# Fitting an antibody Fv to a Brevibacillus helix-turn-helix protein

A glutamine on one of the target's helices sat where the antibody's two chains came together, within reach of both. The target was a helix-turn-helix domain-containing protein from Brevibacillus, and the binder was an Fv. All structures and binding outcomes here were predicted by a model, not measured.

Target sequence: MNLLTLVKRAQNNDESAMVEIIERFEPKIRKSLKFTDIGVRDDIHQEIIFRMIKAVKSYKLPKKSN

Starting antibody: VH: EVQLVESGGGLVQPGGSLRLSCAASGYTISRRLIHWVRQAPGKGLEWIGGINPTNRNTIFSPKFKGRFTISADTSKNTAYLQMNSLRAEDTAVYYCARSGYFPDFIYWGQGTLVTVSS VL: DIQMTQSPSSLSASVGDRVTITCRASSSVDFFRLHWYQQKPGKAPKLLIYSTRILASGVPSRFSGSRSGTDFTLTISSLQPEDFATYYCQQGEEGDTPVTFGQGTKVEIK

Predicted complex (target, then binder):
Amino acid sequence: MNLLTLVKRAQNNDESAMVEIIERFEPKIRKSLKFTDIGVRDDIHQEIIFRMIKAVKSYKLPKKSN
Amino acid sequence: EVQLVESGGGLVQPGGSLRLSCAASGYTISRRLIHWVRQAPGKGLEWIGGINPTNRNTIFSPKFKGRFTISADTSKNTAYLQMNSLRAEDTAVYYCARSGYFPDFIYWGQGTLVTVSS
Amino acid sequence: DIQMTQSPSSLSASVGDRVTITCRASSSVDFFRLHWYQQKPGKAPKLLIYSTRILASGVPSRFSGSRSGTDFTLTISSLQPEDFATYYCQQGEEGDTPVTFGQGTKVEIK
């Protein structure tokens, strides 16, 4: 399923779609935190997830004019 | 590294008062709420309240409103739980915890034991 | 205020068993604001799962969470010796709504 379809579903309160979006980005998030101090890594990870959920909810889906 | 350390627990007589401290390190307490949670021996977790250290606003469980107060001193990176008119049923381990973003309790202190005994 | 009722209060299980713990909310709780904790004797609680399904750092994949309506479920797919503990759910809201915990579920060795 492509990312835009998942975003549309997540914006309509489909919890599984939101989780799939998070899971698709999880490896990249973990990689970006690789050299972050272990003592704050979880806090930063949660902030990224929280901001991702907000961004998905507010994303304006592209529309094509006729 | 985020660490929370509670102190100030001990033995106190019924009707007494006690102030617990929650010293934070690796994190400035003004960023997220600090909460107090207690656990009586053999019992479950019981939320007491929390504080926004920036504006000093508090939220309390209705059970504890009036006898307990929560404060913070950002210059000492420390939150406090003031307990008054203590009773035997207040005997518990008292934890401080820092909220995460959902708001879950992502960081916990080790707890400090308060024993209220005649 | 939202009450969280856990079931069962305790259970006995063997290593390798599938374990399911349910937390029922007295009213609607946002999917992202229900969390699970593990607590071993003499230790502080440890965040296990936040936002219903997201594993905290270092938590093994045998732990999972789900929701059906007002029922939230923690599942351990194959119980390990280190999983014998007490588990709590917790709901939290931004703003003025009080935080509440479930009463706990003790998982014991059979």

Numbering runs sequentially along each chain and follows no antibody scheme. At the start, CDR-H3 surrounded that glutamine, Q46, and lay along the target's helix from D42 to I53. CDR-L1 met the target's E15, M18 and V19, while CDR-L2 reached its E23 and D42. Each variant was built on and compared with the parent sequence, meaning the best design up to that point.

## Heavy-chain F102->I

In CDR-H3, F102 rested against the target's hydrophobic I49, F50 and I53. With isoleucine in its place, computed binding went down sharply, and the swap was dropped. The variant could not be placed reliably on the target, so there were no new contacts to interpret. Possibly a short, branched side chain could not cover what the ring had.

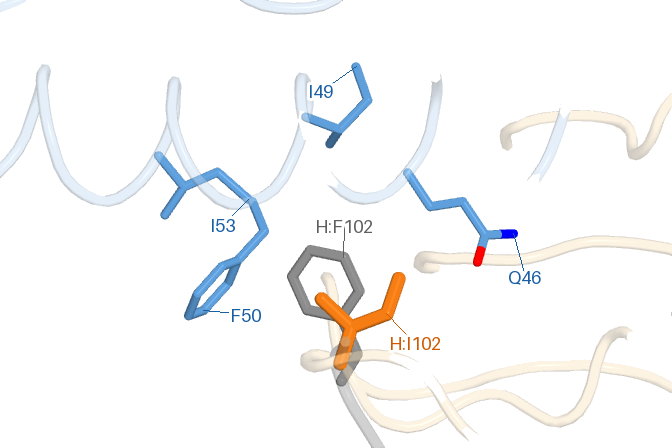
Heavy-chain F102->I, with the old side chain in gray, the new one in orange, and target Q46, I49, F50 and I53 in blue. Here and below, any dashes link polar atoms that lie close in one sampled model; a bond that most other predictions lack is treated as absent in the text.

## Light-chain L55->Q

L55 in CDR-L2 only grazed the target's R30. Glutamine left computed binding about level, and the parent sequence stood. The new residue was just as loosely engaged with R30, which suggests that neither side chain contributed much.

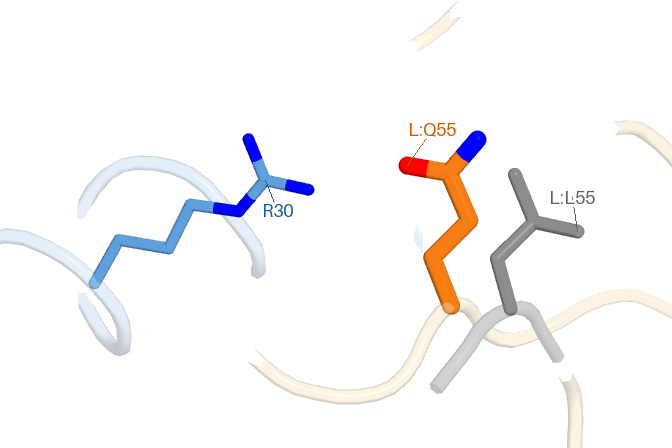
Light-chain L55->Q beside target R30.

## Light-chain Y50->F

This swap removed the hydroxyl from a framework tyrosine that leaned on the target's Q46. Computed binding went up, and F50 entered the parent sequence. The ring kept Q46 and added the target's I49, which light-chain I54 now touched too. A less polar ring probably sat more comfortably beside that hydrophobic target residue.

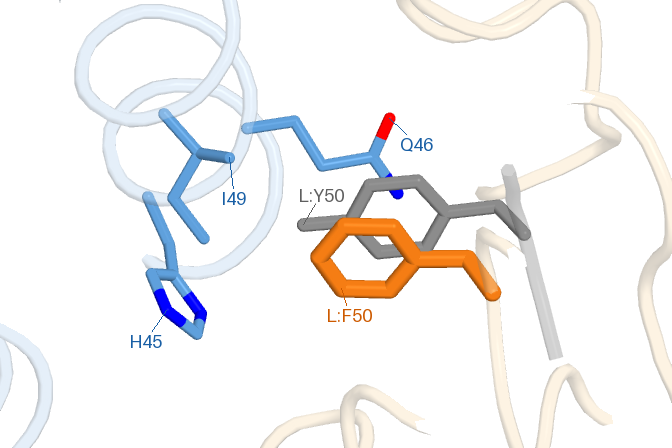
Light-chain Y50->F with target H45, Q46 and I49.

## Heavy-chain Y101->L and F102->I

In CDR-H3, Y101 lay across the target's Q46, E47 and F50, with a backbone hydrogen bond to Q46, while F102 covered Q46, I49, F50 and I53. Making both aliphatic sent computed binding down, and neither swap was kept.

L101 held on to the target's E47 and F50, I102 touched only Q46, and light-chain F50 lost target I49. Reduced hydrophobic coverage is the likely cause, though the cost cannot be divided between the swaps.

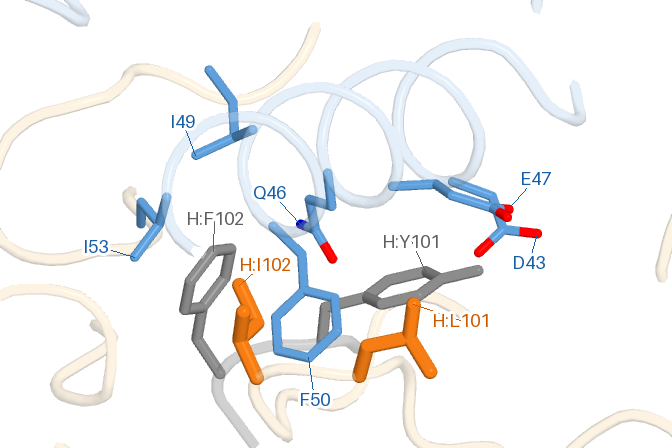
Heavy-chain Y101->L and F102->I with target D43, Q46, E47, I49, F50 and I53.

## Light-chain D30->S and S57->T

D30 in CDR-L1 held a negative charge close to the target's E15, and S57 in CDR-L2 made backbone and side-chain hydrogen bonds with the target's D42. Together the swaps raised computed binding, and both were carried forward.

S30 hydrogen-bonded to E15, and light-chain F31 gained a backbone hydrogen bond to the same glutamate. T57 preserved the bonds to D42 and also touched the target's I38. Relief of charge repulsion and threonine's extra methyl group are both plausible contributors, but neither swap was tried alone.

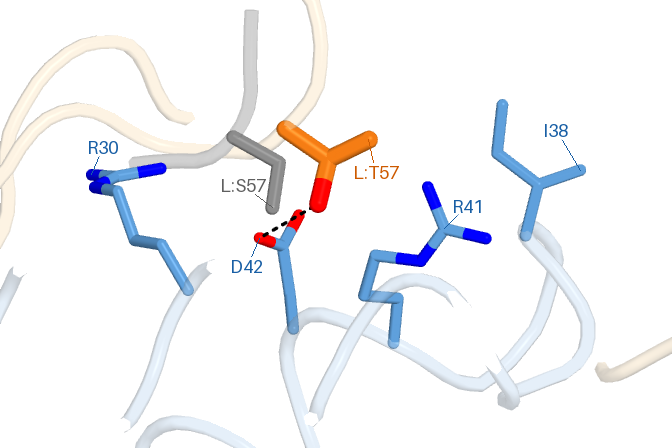
Light-chain S57->T among target R30, I38, R41 and D42.

## Light-chain T57->K

Lysine next replaced the threonine that touched the target's I38 and hydrogen-bonded to D42. Computed binding fell steeply, so T57 stayed. The lysine lay against the target's I38, R41 and D42 and retained the backbone hydrogen bond, but the side-chain bond was gone. Losing the hydroxyl while bringing a positive charge toward R41 probably accounted for the fall.

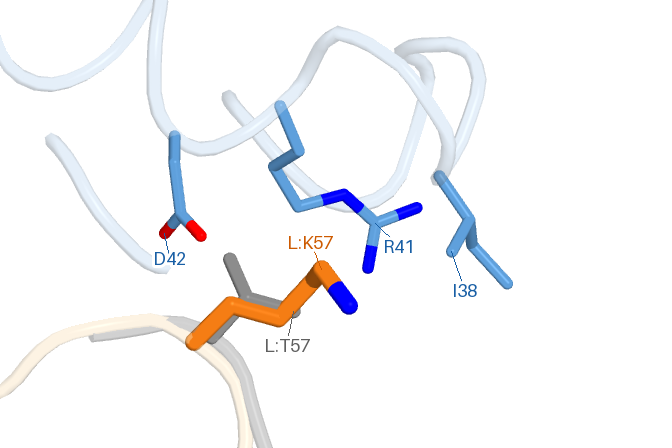
Light-chain T57->K near target I38, R41 and D42.

## Light-chain F32->M

The ring of F32 in CDR-L1 spanned the target's M18, V19, I22 and I53. Methionine brought computed binding down and was not retained. Of that patch it reached only I53. Being hydrophobic was evidently not enough, perhaps because a narrow, flexible chain could not match the breadth of a ring.

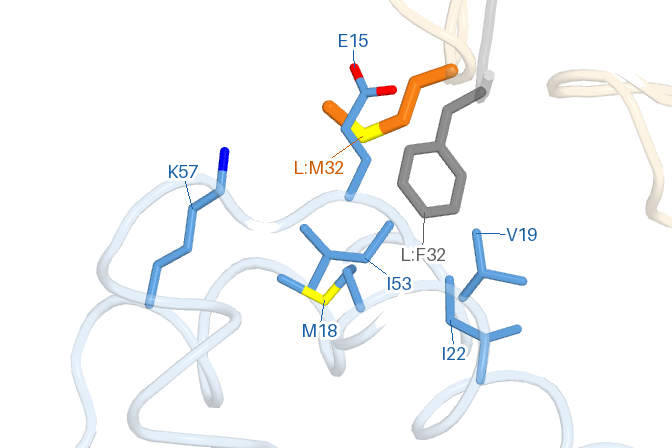
Light-chain F32->M with target E15, M18, V19, I22, I53 and K57.

## Light-chain I54->L and T57->R

Both swaps fell in CDR-L2, where I54 touched the target's I49 and T57 engaged its I38 and D42. Computed binding went down, leaving the parent sequence unchanged.

L54 kept I49 and added the target's I22. R57 formed a salt bridge with D42 but gave up threonine's hydrogen bonds and came close to the target's R30 and R41. Repulsion there may have outweighed the new contacts, although this variant alone could not separate the swaps.

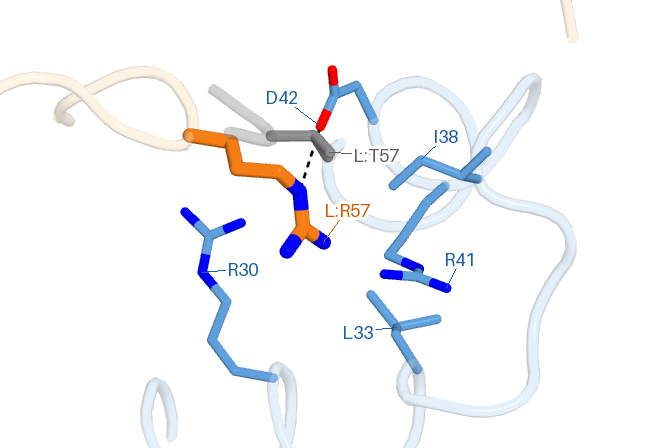
Light-chain T57->R among target R30, L33, I38, R41 and D42.

## Heavy-chain F102->Y

Here a hydroxyl was added to the ring lying on the target's Q46, I49, F50 and I53. The result was a drop in computed binding, and the variant was set aside. Y102 merely skimmed Q46, F50 and I53, suggesting that the patch did not accommodate a polar tip. New salt bridges from heavy-chain R32 to the target's D43 and E47 did not make up the difference.

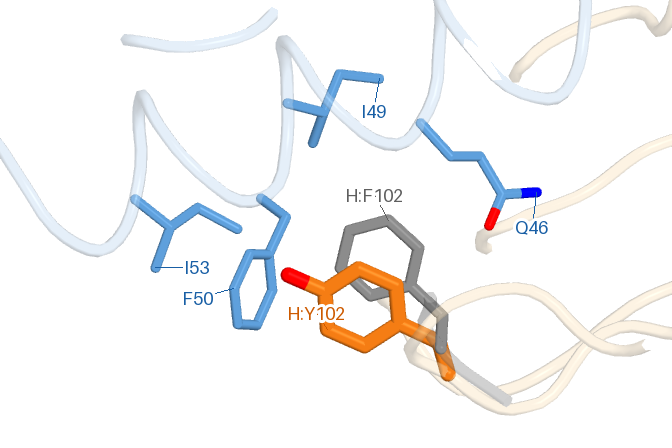
Heavy-chain F102->Y facing target Q46, I49, F50 and I53.

## Heavy-chain F102->D

Aspartate put a short, charged side chain where the same ring had met the target's Q46, I49, F50 and I53. Computed binding declined, and F102 remained. D102 touched only the target's F50, and light-chain F50 lost target I49, although the heavy-chain R32 salt bridges appeared again. A carboxylate is costly to strip of water and presumably gained little from this surface.

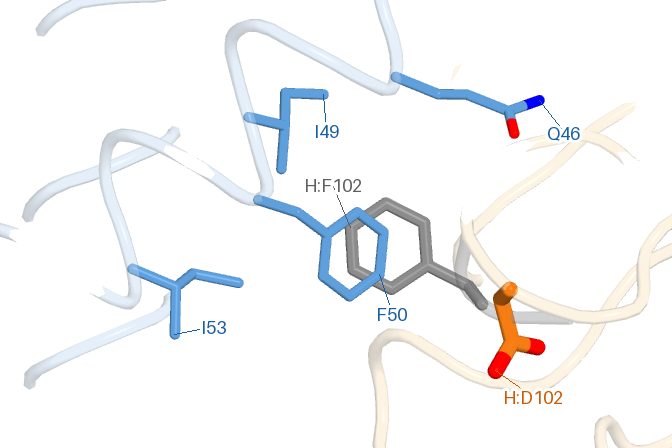
Heavy-chain F102->D with target Q46, I49, F50 and I53.

## Light-chain T57->R

This time arginine alone replaced the threonine at the target's I38 and D42. Computed binding went down a long way, and the swap was discarded. R57 again traded the hydrogen bonds for a salt bridge with D42, close to the target's positive R41. As with lysine, a long cation seemed a poor substitute for a small hydroxyl-bearing residue. The milder loss in the earlier pairing hints that light-chain I54->L had cushioned it.

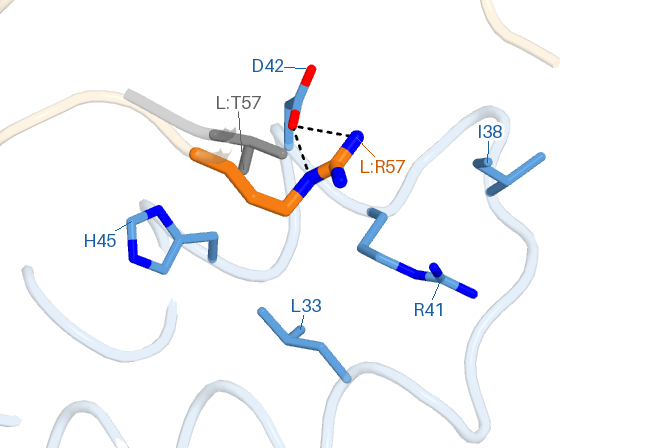
Light-chain T57->R, with the old binder laid onto the new pose, near target L33, I38, R41, D42 and H45.

## Heavy-chain F102->I and light-chain S30->G

Heavy-chain F102 covered the target's Q46, I49, F50 and I53, while light-chain S30 hydrogen-bonded to its E15. The pair of swaps lowered computed binding and was not adopted.

I102 retained only Q46, and G30, lacking a hydroxyl, hardly reached E15. Either loss could have mattered. The contacts do not explain why F102->I cost more alone, in the starting sequence, than in either pairing.

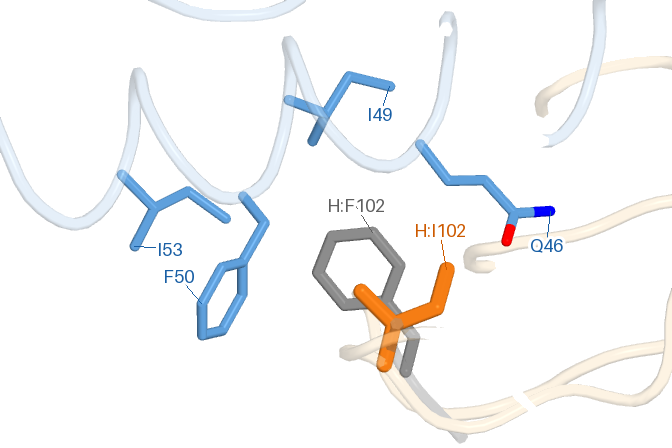
Heavy-chain F102->I beside target Q46, I49, F50 and I53.

## Heavy-chain F102->W

Tryptophan offered a larger aromatic surface to phenylalanine's partners, the target's Q46, I49, F50 and I53. Computed binding moved down, so the parent sequence held. W102 touched Q46, F50 and I53 but missed I49. Every replacement with an interpretable structure had lost close contact with I49, which suggests that phenylalanine's particular shape mattered more than aromatic character alone.

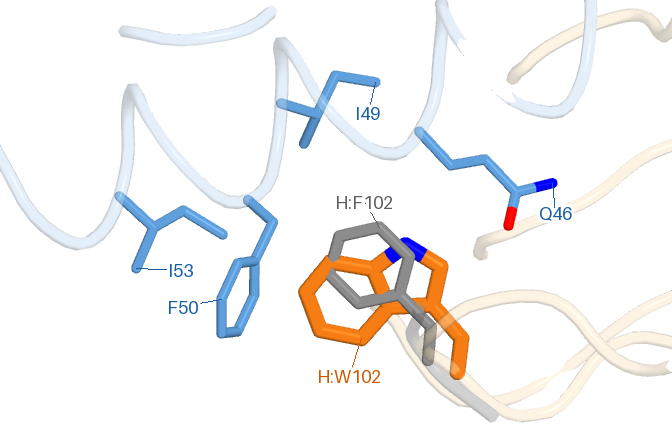
Heavy-chain F102->W with target Q46, I49, F50 and I53.

## Light-chain I54->W

In CDR-L2, I54 rested only on the target's I49. With tryptophan there, computed binding went up, and the variant became the parent sequence. W54 kept I49, extended across the target's I22, E23 and E26, and hydrogen-bonded to E23. The indole probably suited this border between hydrophobic and acidic surface because it combines a broad face with a hydrogen-bond donor.

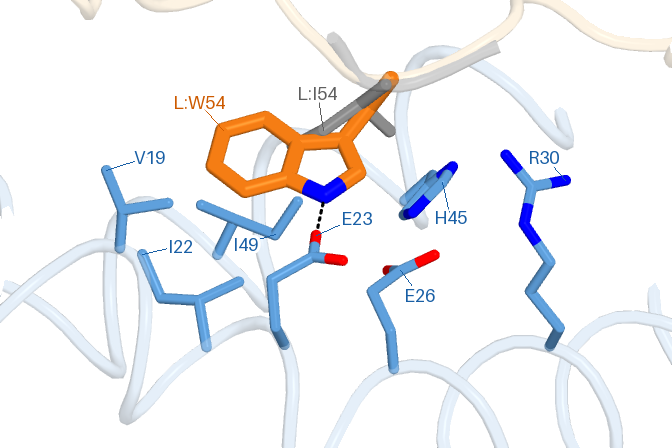
Light-chain I54->W among target V19, I22, E23, E26, R30, H45 and I49.

## Light-chain F32->N

A small amide replaced the CDR-L1 ring that covered the target's M18, V19, I22 and I53. Computed binding dropped heavily, and F32 was retained. N32 only brushed the target's E15 and V19, while light-chain S30 and R67 lost their hydrogen bond and salt bridge to E15. The ring may have both covered the patch and positioned its neighbours, roles that methionine had partly filled.

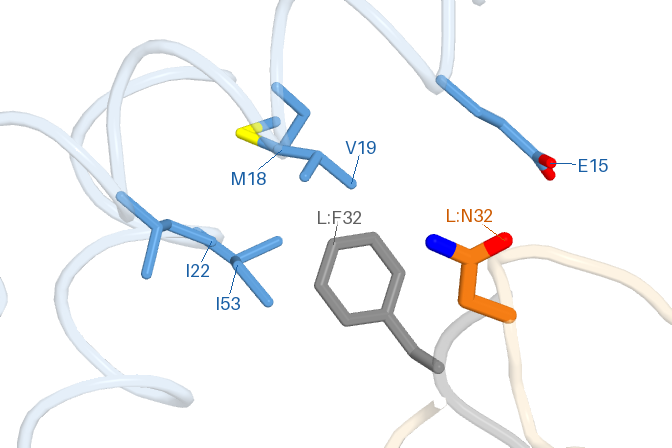
Light-chain F32->N near target E15, M18, V19, I22 and I53.

## Heavy-chain F102->Y and light-chain R53->N

Heavy-chain F102 sat on the target's Q46, I49, F50 and I53, and light-chain R53 in CDR-L2 formed a salt bridge with its E23. A large fall in computed binding followed, and neither swap survived.

Y102 made only glancing contact with the patch, and N53 reduced the salt bridge to a hydrogen bond. Tyrosine alone had cost less, suggesting that the charge mattered, although the parent sequence had changed in between.

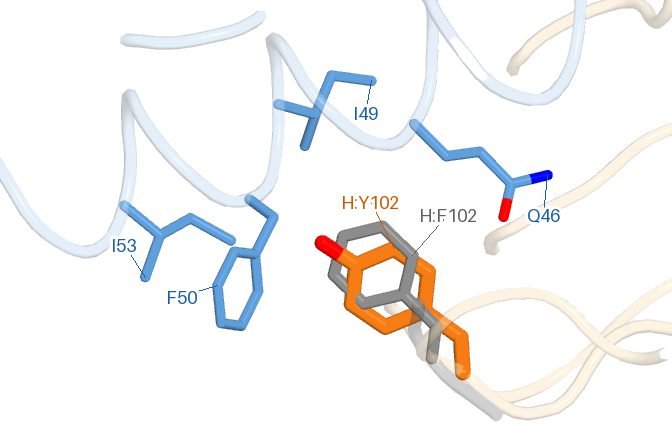
Heavy-chain F102->Y alongside target Q46, I49, F50 and I53.

## The design with light-chain D30->S, Y50->F, I54->W and S57->T

The best design overall carried these light-chain swaps and an unchanged heavy chain. Its computed binding was far above that of the starting antibody, and its interface was predicted with confidence.

Final antibody: VH: EVQLVESGGGLVQPGGSLRLSCAASGYTISRRLIHWVRQAPGKGLEWIGGINPTNRNTIFSPKFKGRFTISADTSKNTAYLQMNSLRAEDTAVYYCARSGYFPDFIYWGQGTLVTVSS VL: DIQMTQSPSSLSASVGDRVTITCRASSSVSFFRLHWYQQKPGKAPKLLIFSTRWLATGVPSRFSGSRSGTDFTLTISSLQPEDFATYYCQQGEEGDTPVTFGQGTKVEIK

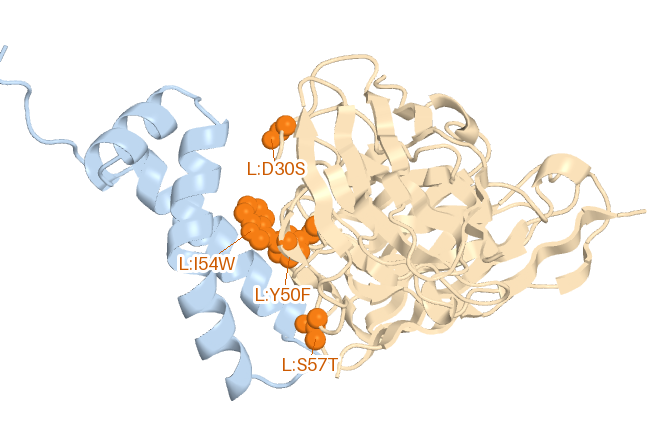
The whole final complex, with the target in pale blue, the binder in pale orange, and side chains that differ from the start as orange spheres.

## What this target wants from a binder

The predictions favor closely fitted aromatic rings over the target's hydrophobic surface: phenylalanine at heavy-chain 102 for I49, F50 and I53, at light-chain 32 for M18, V19, I22 and I53, and at light-chain 50 for H45, Q46 and I49. They favor tryptophan at light-chain 54, reaching from the target's I49 to E23.

Around that core, the favored pattern is small hydroxyl-bearing residues at light-chain 30 and 57, facing the target's E15 and D42, with light-chain R53 and R67 pairing with its E23 and E15. Heavy-chain Y101, replaced only in a pair, lay on the target's Q46, E47 and F50. Heavy-chain R98, D104, I106 and Y107 engaged the target from G39 to Q46 but were never varied.

The predictions argue against aliphatic, polar or bulkier replacements for heavy-chain F102, against giving up the ring at light-chain 32, and probably against an acid beside the target's E15. They also disfavor long positive side chains at light-chain 57, near the target's R41, even when a salt bridge to D42 is on offer.